A lone tyrosine sits among the acidic side chains of a β-sheet, with an isoleucine on a short helix close by. This is the site our 72-residue minibinder faces on its target, the bacterial spore germination immunoglobulin-like domain-containing protein of Sandaracinus amylolyticus.

Target sequence: MRGRTLLIAITCALTAAACGTTPTEMHAEGTQRVPAAKAEIDVEMEGTHRDVDVQVSDLPEPQSLGEDFSRYGVWMIPSGGAPQFVGFLRYQSDIEYGELETRAPLDPVEIVVTAERGEIGTEPSDVVVLRRRID

Starting binder: QSSLDNLTSRERRVLALMVKRIRKLKSDSDFSFSDFEFGRKDQRAFDKFLHLSPEELIALNERHLAKEAAAQ

Predicted complex (target, then binder):
């Protein structure tokens, strides 16, 4: 048999080495401001950081939450620390879906999704869509 | 076909989103796969459905909804 037998063995080893191929699936429900919203947050360990995928369904247009809101921002807040803006959801209004692939530190943080006006400041807005701690 | 009977959570969500867009269109001829703007992992799930027509996508989604209702 040719090197296909060796490739199969390498594939099996890579599969075993990637035993963390199933991300941790976490869920969050919308706040009273956005009760229909539902999120799945997929967290995967990547050595020096975590890969985080925030997926929000049934998310109304930001303008429905206040006339000047235009986007959904994602923030990470370490325990006792300042909020850090990590990006805007890629929002598709017709299907009411927003998604962001980002990175988180290994230390515990709270993920917070907010409706946002204009340019991002240093603090999240007071219109919180959902929040979820990742340990 | 049978590979579409067991979907991951992400695949199930993407299917529902595709059907949601189809149902908001006035005509099936307005549906285009290129109008979706998915991130990398969502796109990988989306690619599994590219061989299906809008009617087949709706039927597949309804089949999954029925299975989910029966499991409750």
């Amino acid at each position: 048999m040719r090197g296909r037998t060796l490739l199969i063995a390498i594939t099996c080893a890579l599969t075993a080495a990637a035993c963390g191929t199933t991300p941790t699936e976490m869920h969050a429900e919308g706040t009273q401001r956005v009760p229909a919203a539902k999120a799945e947050i997929d967290v995967e360990m990547e050595g020096t950081h975590r890969d985080v995928d925030v997926q929000v369904s049934d998310l109304p247009e930001p303008q429905s939450l206040g006339e000047d809101f235009s986007r959904y921002g994602v923030w990470m807040i370490p325990s006792g620390g300042a909020p850090q803006f990590v990006g805007f959801l890629r929002y598709q209004s017709d299907i009411e879906y927003g998604e962001l692939e980002t990175r988180a530190p290994l230390d515990p943080v709270e993920i917070v999704v907010t409706a946002e006006r204009g340019e991002i400041g240093t603090e999240p807005s007071d219109v919180v869509v959902l929040r979820r701690r990742i340990d | 076909q049978s590979s579409l009977d067991n979907l991951t959570s992400r695949e199930r969500r993407v299917l529902a989103l595709m059907v949601k867009r189809i149902r908001k269109l006035k005509s099936d001829s307005d549906f285009s796969f290129s109008d979706f703007e998915f991130g990398r992992k969502d796109q990988r799930a989306f690619d599994k459905f590219l061989h299906l027509s809008p009617e087949e996508l709706i039927a597949l989604n309804e089949r999954h909804l029925a299975k989910e209702a029966a499991a409750q």

Every structure and binding outcome here is computed rather than measured.

The binder's first helix runs past that pair, target Tyr97 and Ile95, while a loop and the beginning of its second helix reach target Gln92, Glu99 and Glu101. We compare each mutant with the reference, the best design so far, which at first is the starting binder.

## R13A

Binder Arg13 lies against target Tyr97 and Glu40, forming a salt bridge with Glu40 and a hydrogen bond with Gln55. What happens if we shorten it to alanine?

Prediction: The replacement is expected to hurt greatly. Ala13 holds no lasting contact, and a new backbone hydrogen bond from binder Gly39 to target Glu99 does not compensate. Arginine probably matters for both its reach and its charge.

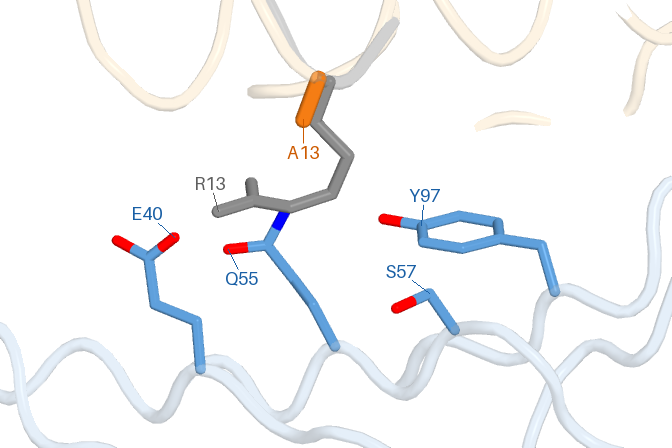
R13A, with the old side chain in gray, the new one in orange, and target Glu40, Gln55, Ser57 and Tyr97 in blue. In every panel, a dashed line is a polar contact in that particular model; the text goes by what most predictions agree on, which may be fewer bonds.

## L17A

One helical turn along, binder Leu17 rests on target Ile95 and Tyr97. How does alanine fare here?

Prediction: Predicted affinity decreases sharply. The model finds no reliable placement for this mutant, so we cannot read its contacts. A reasonable inference is that a methyl group covers too little of the nonpolar patch.

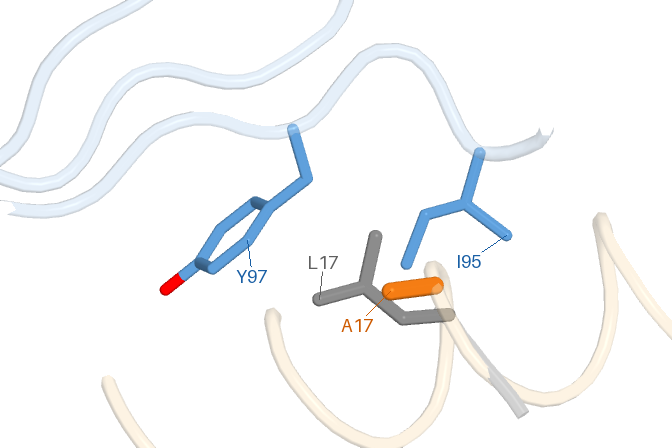
L17A beside target Ile95 and Tyr97.

## R21W

Binder Arg21 hydrogen-bonds to target Gln92 and forms a salt bridge with Asp94. What does tryptophan's broad ring do in its place?

Prediction: It is expected to hurt badly, and the bound arrangement becomes uncertain. Tryptophan has no charge to offer the aspartate, and its rigid bulk may also be hard to accommodate.

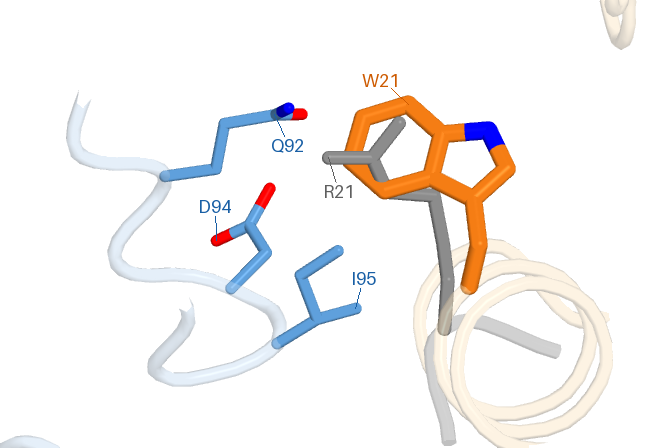
R21W with target Gln92, Asp94 and Ile95.

## L17F

Return to binder Leu17, on target Ile95 and Tyr97. What if we supply more hydrophobic surface with phenylalanine?

Prediction: Again, predicted affinity decreases steeply, with no trustworthy pose to inspect. Since both a smaller and a larger nonpolar side chain lose to leucine, the patch seems to select for shape as well as hydrophobicity.

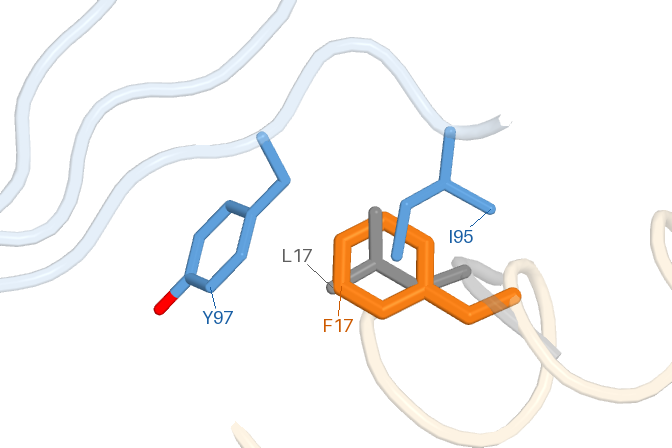
L17F beside target Ile95 and Tyr97.

## K41G

In the second helix, binder Lys41 forms a salt bridge with target Glu44, while its backbone hydrogen-bonds to Glu101. What follows when glycine removes the side chain?

Prediction: A large decrease in predicted affinity. Gly41 only grazes target Asp53 and Glu101, and other contacts go, including that of binder Phe36 with target Ile95. The missing charge is a likely cause, and glycine may also loosen the helix.

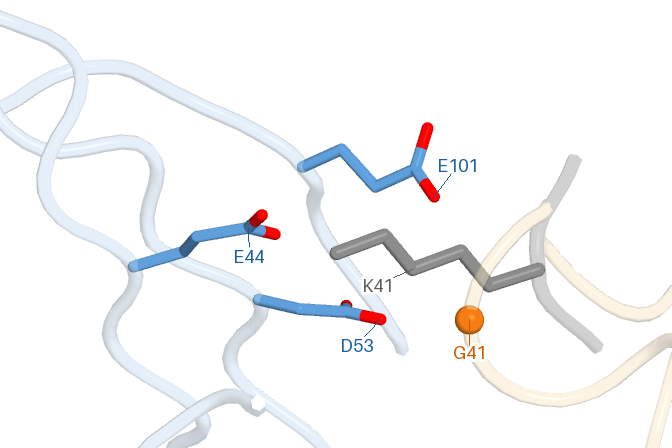
K41G with target Glu44, Asp53 and Glu101.

## D35F

Binder Asp35, in the loop, only brushes target Gln92. What does phenylalanine make of this position?

Prediction: Predicted affinity is about the same, so the starting binder remains the reference. Phe35 likewise skims target Gln92, and the ring presumably lies too far out to bury useful surface.

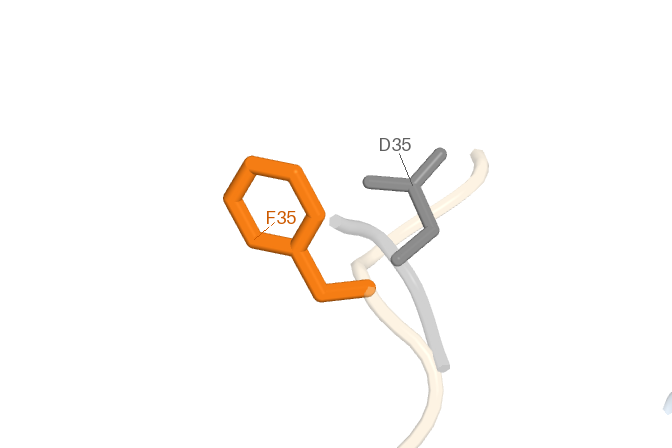
D35F, with no target residue near enough to draw.

## S9N and G39Q

Binder Ser9, in the first helix, hydrogen-bonds to target Glu40. Binder Gly39, in the loop, lightly touches target Arg90, Glu99 and Glu101. What if they become asparagine and glutamine, respectively?

Prediction: Together they are expected to hurt severely. The complex can no longer be modelled with confidence. Glutamine may crowd the loop, or asparagine may spoil the serine's hydrogen bond, but we cannot separate their effects.

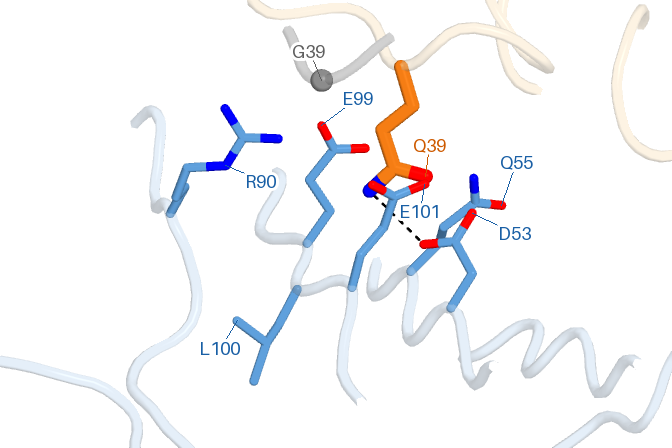
G39Q among target Asp53, Gln55, Arg90, Glu99 and Glu101.

## D42S

The binder's Asp42, in the second helix, leans on target Tyr97 and hydrogen-bonds to it, with target Glu99 close by. How does serine compare?

Prediction: Predicted affinity increases, and this mutant becomes the reference. Ser42 gives up the tyrosine and hydrogen-bonds to target Glu99, as does the backbone of binder Gly39. Binder Glu37 also settles against target Gln92. The likely benefit is that a hydroxyl can partner a carboxylate that the aspartate repels.

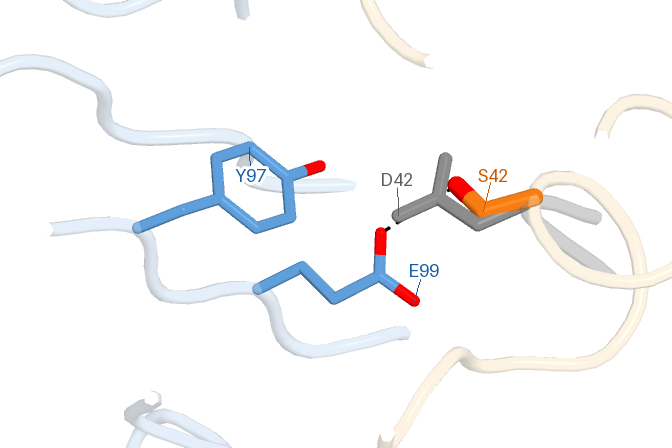
D42S with target Tyr97 and Glu99, the old binder overlaid on the new pose.

## R40P

Binder Arg40 begins the second helix and hydrogen-bonds to target Glu101 through its backbone. What does proline, which has no backbone NH, do here?

Prediction: It is expected to make little difference, and we keep arginine. Pro40 hardly meets target Glu101, and binder Lys41 loses its backbone bond to that residue too. These bonds may contribute little, or proline's suitability for the start of a helix may offset their loss.

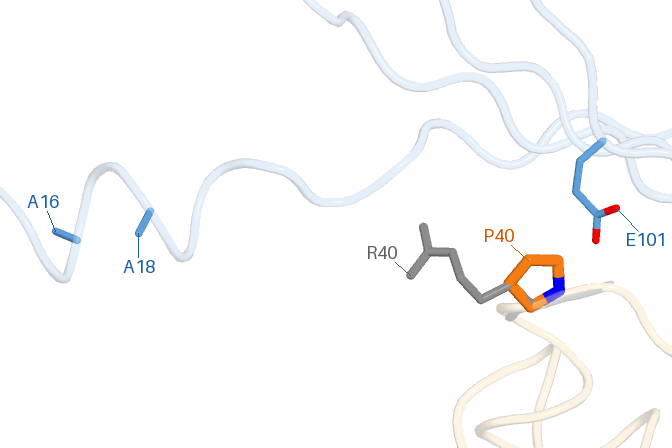
R40P with target Ala16, Ala18 and Glu101.

## D35Y

Consider binder Asp35 again, at the fringe of target Gln92. What about tyrosine, a ring that can also hydrogen-bond?

Prediction: There is no appreciable change in predicted affinity, and the reference stands. Tyr35 makes only glancing contact with target Gln92. As with phenylalanine, there seems to be little within reach.

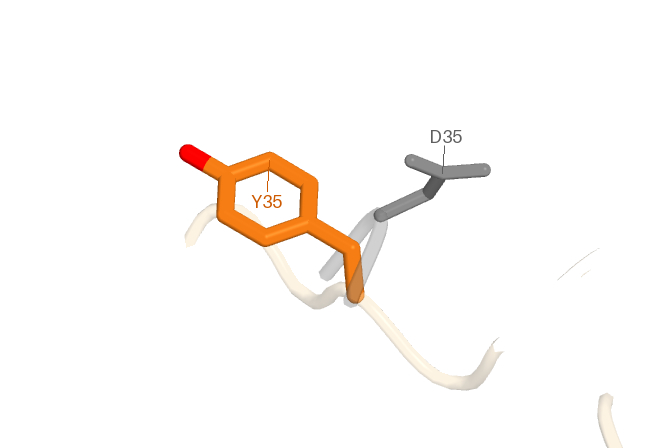
D35Y, with no target residue close enough to show.

## E37Y

In the loop, binder Glu37 lies against target Gln92 and bonds to it through the backbone. How does tyrosine fare at this position?

Prediction: Predicted affinity stays roughly level, so the replacement is not kept. Tyr37 preserves those contacts and adds packing and a hydrogen bond with target Arg90, while binder Lys41 gains a salt bridge to target Asp53. The richer contacts do not explain the flat result.

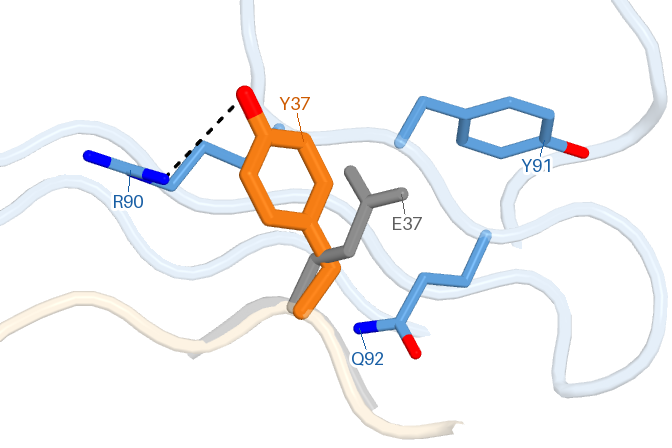
E37Y beside target Arg90, Tyr91 and Gln92.

## R13M and Q43A

Binder Arg13 now lies against target Glu40, Gln55 and Tyr97, with its salt bridge and hydrogen bond intact. Binder Gln43, in the second helix, has no stable target partner. What if they become methionine and alanine, respectively?

Prediction: The pair is expected to hurt. Met13 still rests on target Gln55 and Tyr97 but loses Glu40 and the hydrogen bond, and Ala43 stays unengaged. Losing arginine's polar end is the plausible cause, though Q43A may contribute.

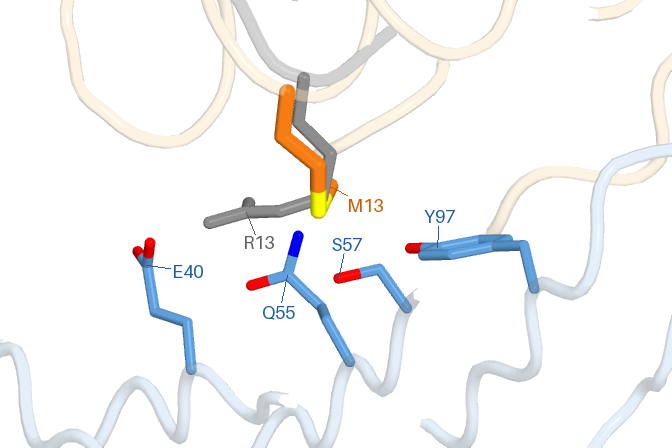
R13M with target Glu40, Gln55, Ser57 and Tyr97.

## E37N and D47S

Binder Glu37 has its packing and backbone bond with target Gln92, whereas binder Asp47, in the second helix, has no persistent contact. What comes of replacing these acids with asparagine and serine, respectively?

Prediction: An increase in predicted affinity, and both replacements enter the reference. Asn37 keeps the Gln92 contacts and hydrogen-bonds to target Arg90, while binder Lys24 bonds to the backbone of target Asp94. Tyr37 also reaches Arg90, without benefit, so that bond alone is a poor explanation. Less negative charge facing an acidic target may matter, but neither replacement earns the credit alone.

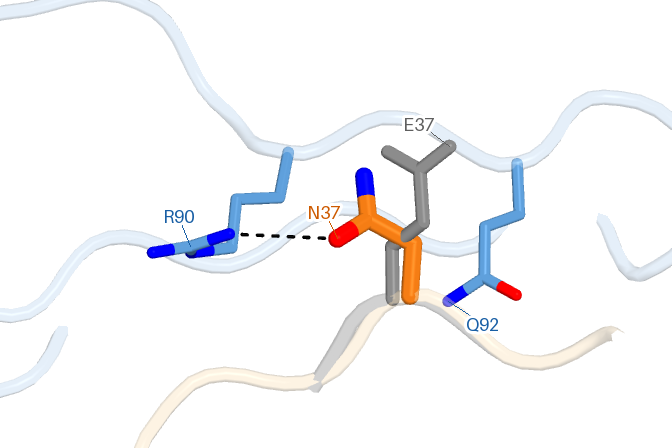
E37N beside target Arg90 and Gln92.

## L50K

Farther along the second helix, binder Leu50 makes no sustained contact with the target. What does lysine do there?

Prediction: It is expected to help, and we carry it into the reference. Lys50 has no steady partner either, though binder Asn37 now presses against target Arg90 and binder Phe38 against target Glu99. Direct contact at position 50 cannot explain the gain; long-range attraction to the acidic surface is one possibility.

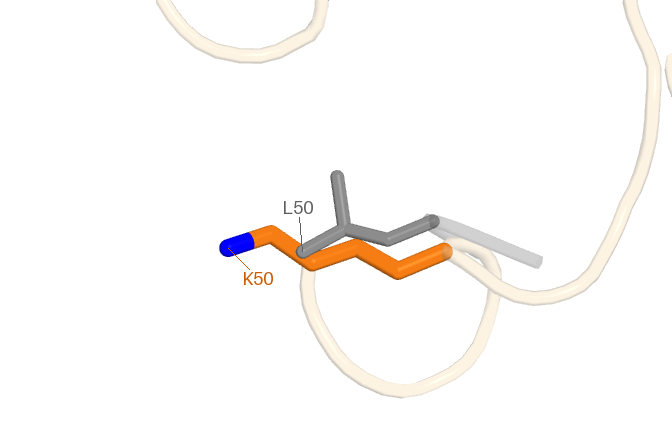
L50K, with no target residue within drawing distance.

## K41Y

Binder Lys41 still pairs with target Glu44 and makes its backbone bond to Glu101. What if tyrosine takes its place?

Prediction: Predicted affinity decreases greatly. Tyr41 lies against target Asp53 but makes neither of lysine's bonds. Glycine and tyrosine both fare poorly here, while R40P drops this backbone bond at little cost, so the positive charge is probably what counts.

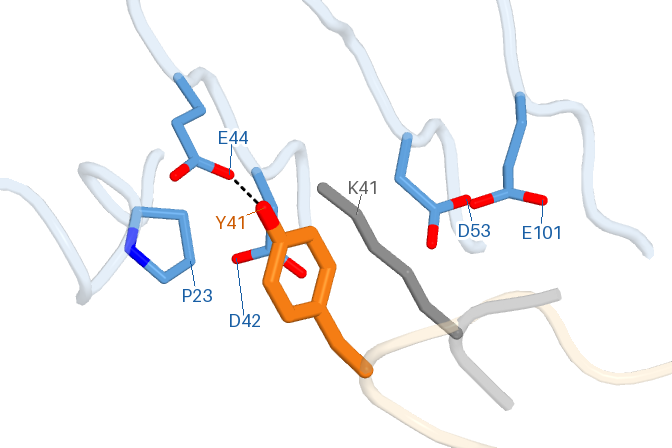
K41Y among target Asp42, Glu44, Asp53 and Glu101.

## K20F and R21L

In the first helix, binder Lys20 forms a salt bridge with target Asp58 and touches Ile95, while binder Arg21 engages target Gln92 and Asp94. How do phenylalanine at 20 and leucine at 21 compare?

Prediction: This combination is expected to hurt a great deal. Phe20 sits against target Ile95 and Glu96, and Leu21 against Asp94 and Ile95. The salt bridges at these positions vanish, as does that of binder Lys41 with target Glu44. Covering carboxylates with nonpolar groups is probably costly, though each replacement's share is unknown.

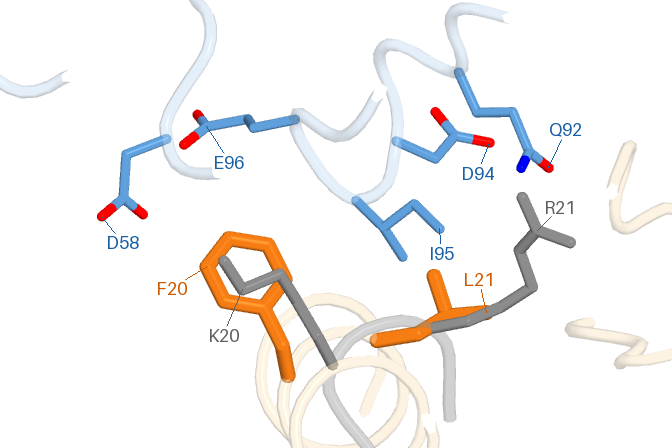
K20F and R21L with target Asp58, Gln92, Asp94, Ile95 and Glu96.

## R10H and K20R

Binder Arg10, in the first helix, forms salt bridges with the target's Asp42 and Asp53, and binder Lys20 meets target Asp58 and Ile95. What happens with histidine at 10 and arginine at 20?

Prediction: Predicted affinity decreases markedly. His10 trades the salt bridges for a hydrogen bond to target Gln55, and binder Arg13 comes away from target Tyr97. Arg20 retains lysine's contacts and adds a bond to the backbone of target Ile95. Suspicion falls on the shorter, mostly neutral histidine, although no mutant isolates it.

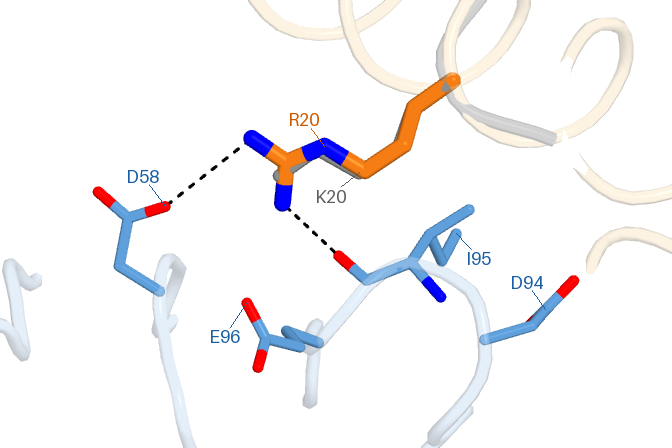
K20R with target Asp58, Asp94, Ile95 and Glu96, the old binder overlaid on the new pose.

## R13Y

Binder Arg13 spans target Glu40, Gln55 and Tyr97. What does a tyrosine do here, next to the target's own?

Prediction: It is expected to hurt substantially. Tyr13 rests on target Gln55 and Tyr97 and hydrogen-bonds to Ser57, but leaves Glu40. Alanine, methionine and tyrosine all forfeit that salt bridge, which suggests that packing cannot stand in for it.

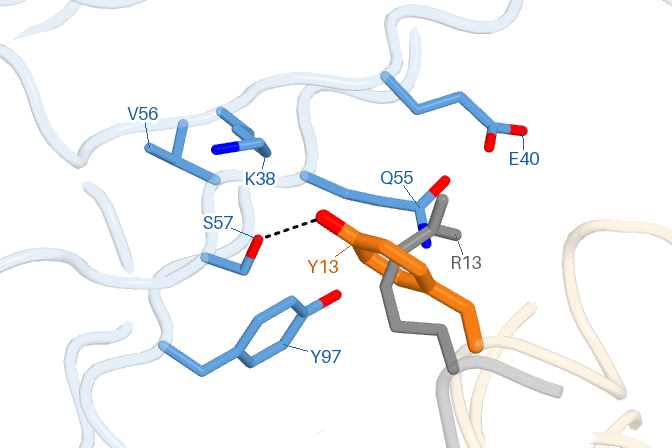
R13Y among target Glu40, Gln55, Ser57 and Tyr97.

## What the target asks of a binder

The best design overall carries E37N, D42S, D47S and L50K. Its predicted affinity is far above that of the starting binder, and its interface is modelled with confidence.

Final binder: QSSLDNLTSRERRVLALMVKRIRKLKSDSDFSFSDFNFGRKSQRAFSKFKHLSPEELIALNERHLAKEAAAQ

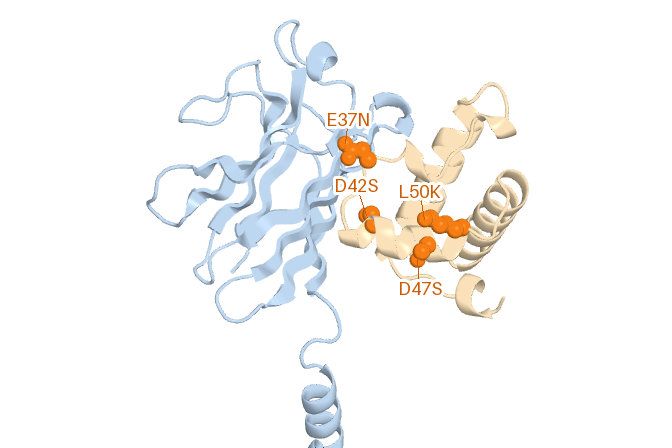
The whole final complex, with the target in pale blue, the binder in pale orange and side chains that differ from the start as orange spheres.

The predictions favor a small, closely fitted hydrophobic center surrounded by positive charge. At the center, binder Leu17 covers target Ile95 and Tyr97, accompanied by binder Phe36 and Phe38, which are untested. Around it, the clearest preferences are for binder Arg13 facing target Glu40, Arg21 facing target Asp94 and Gln92, and Lys41 facing target Glu44. Binder Arg10 and Lys20 also pair with target acids, but their evidence, like that for Ser9 and Gly39, comes only from combined replacements.

The predictions also favor a less acidic binder: serine at 42 beside target Glu99, Asn37 and Ser47 taken together, and lysine at 50 even without steady contact. They disfavor alanine or phenylalanine at 17, a carboxylate next to target Glu99, and trading salt bridges for nonpolar bulk. Aromatic rings at binder positions 35 and 37 bring no expected gain, even where they add contacts.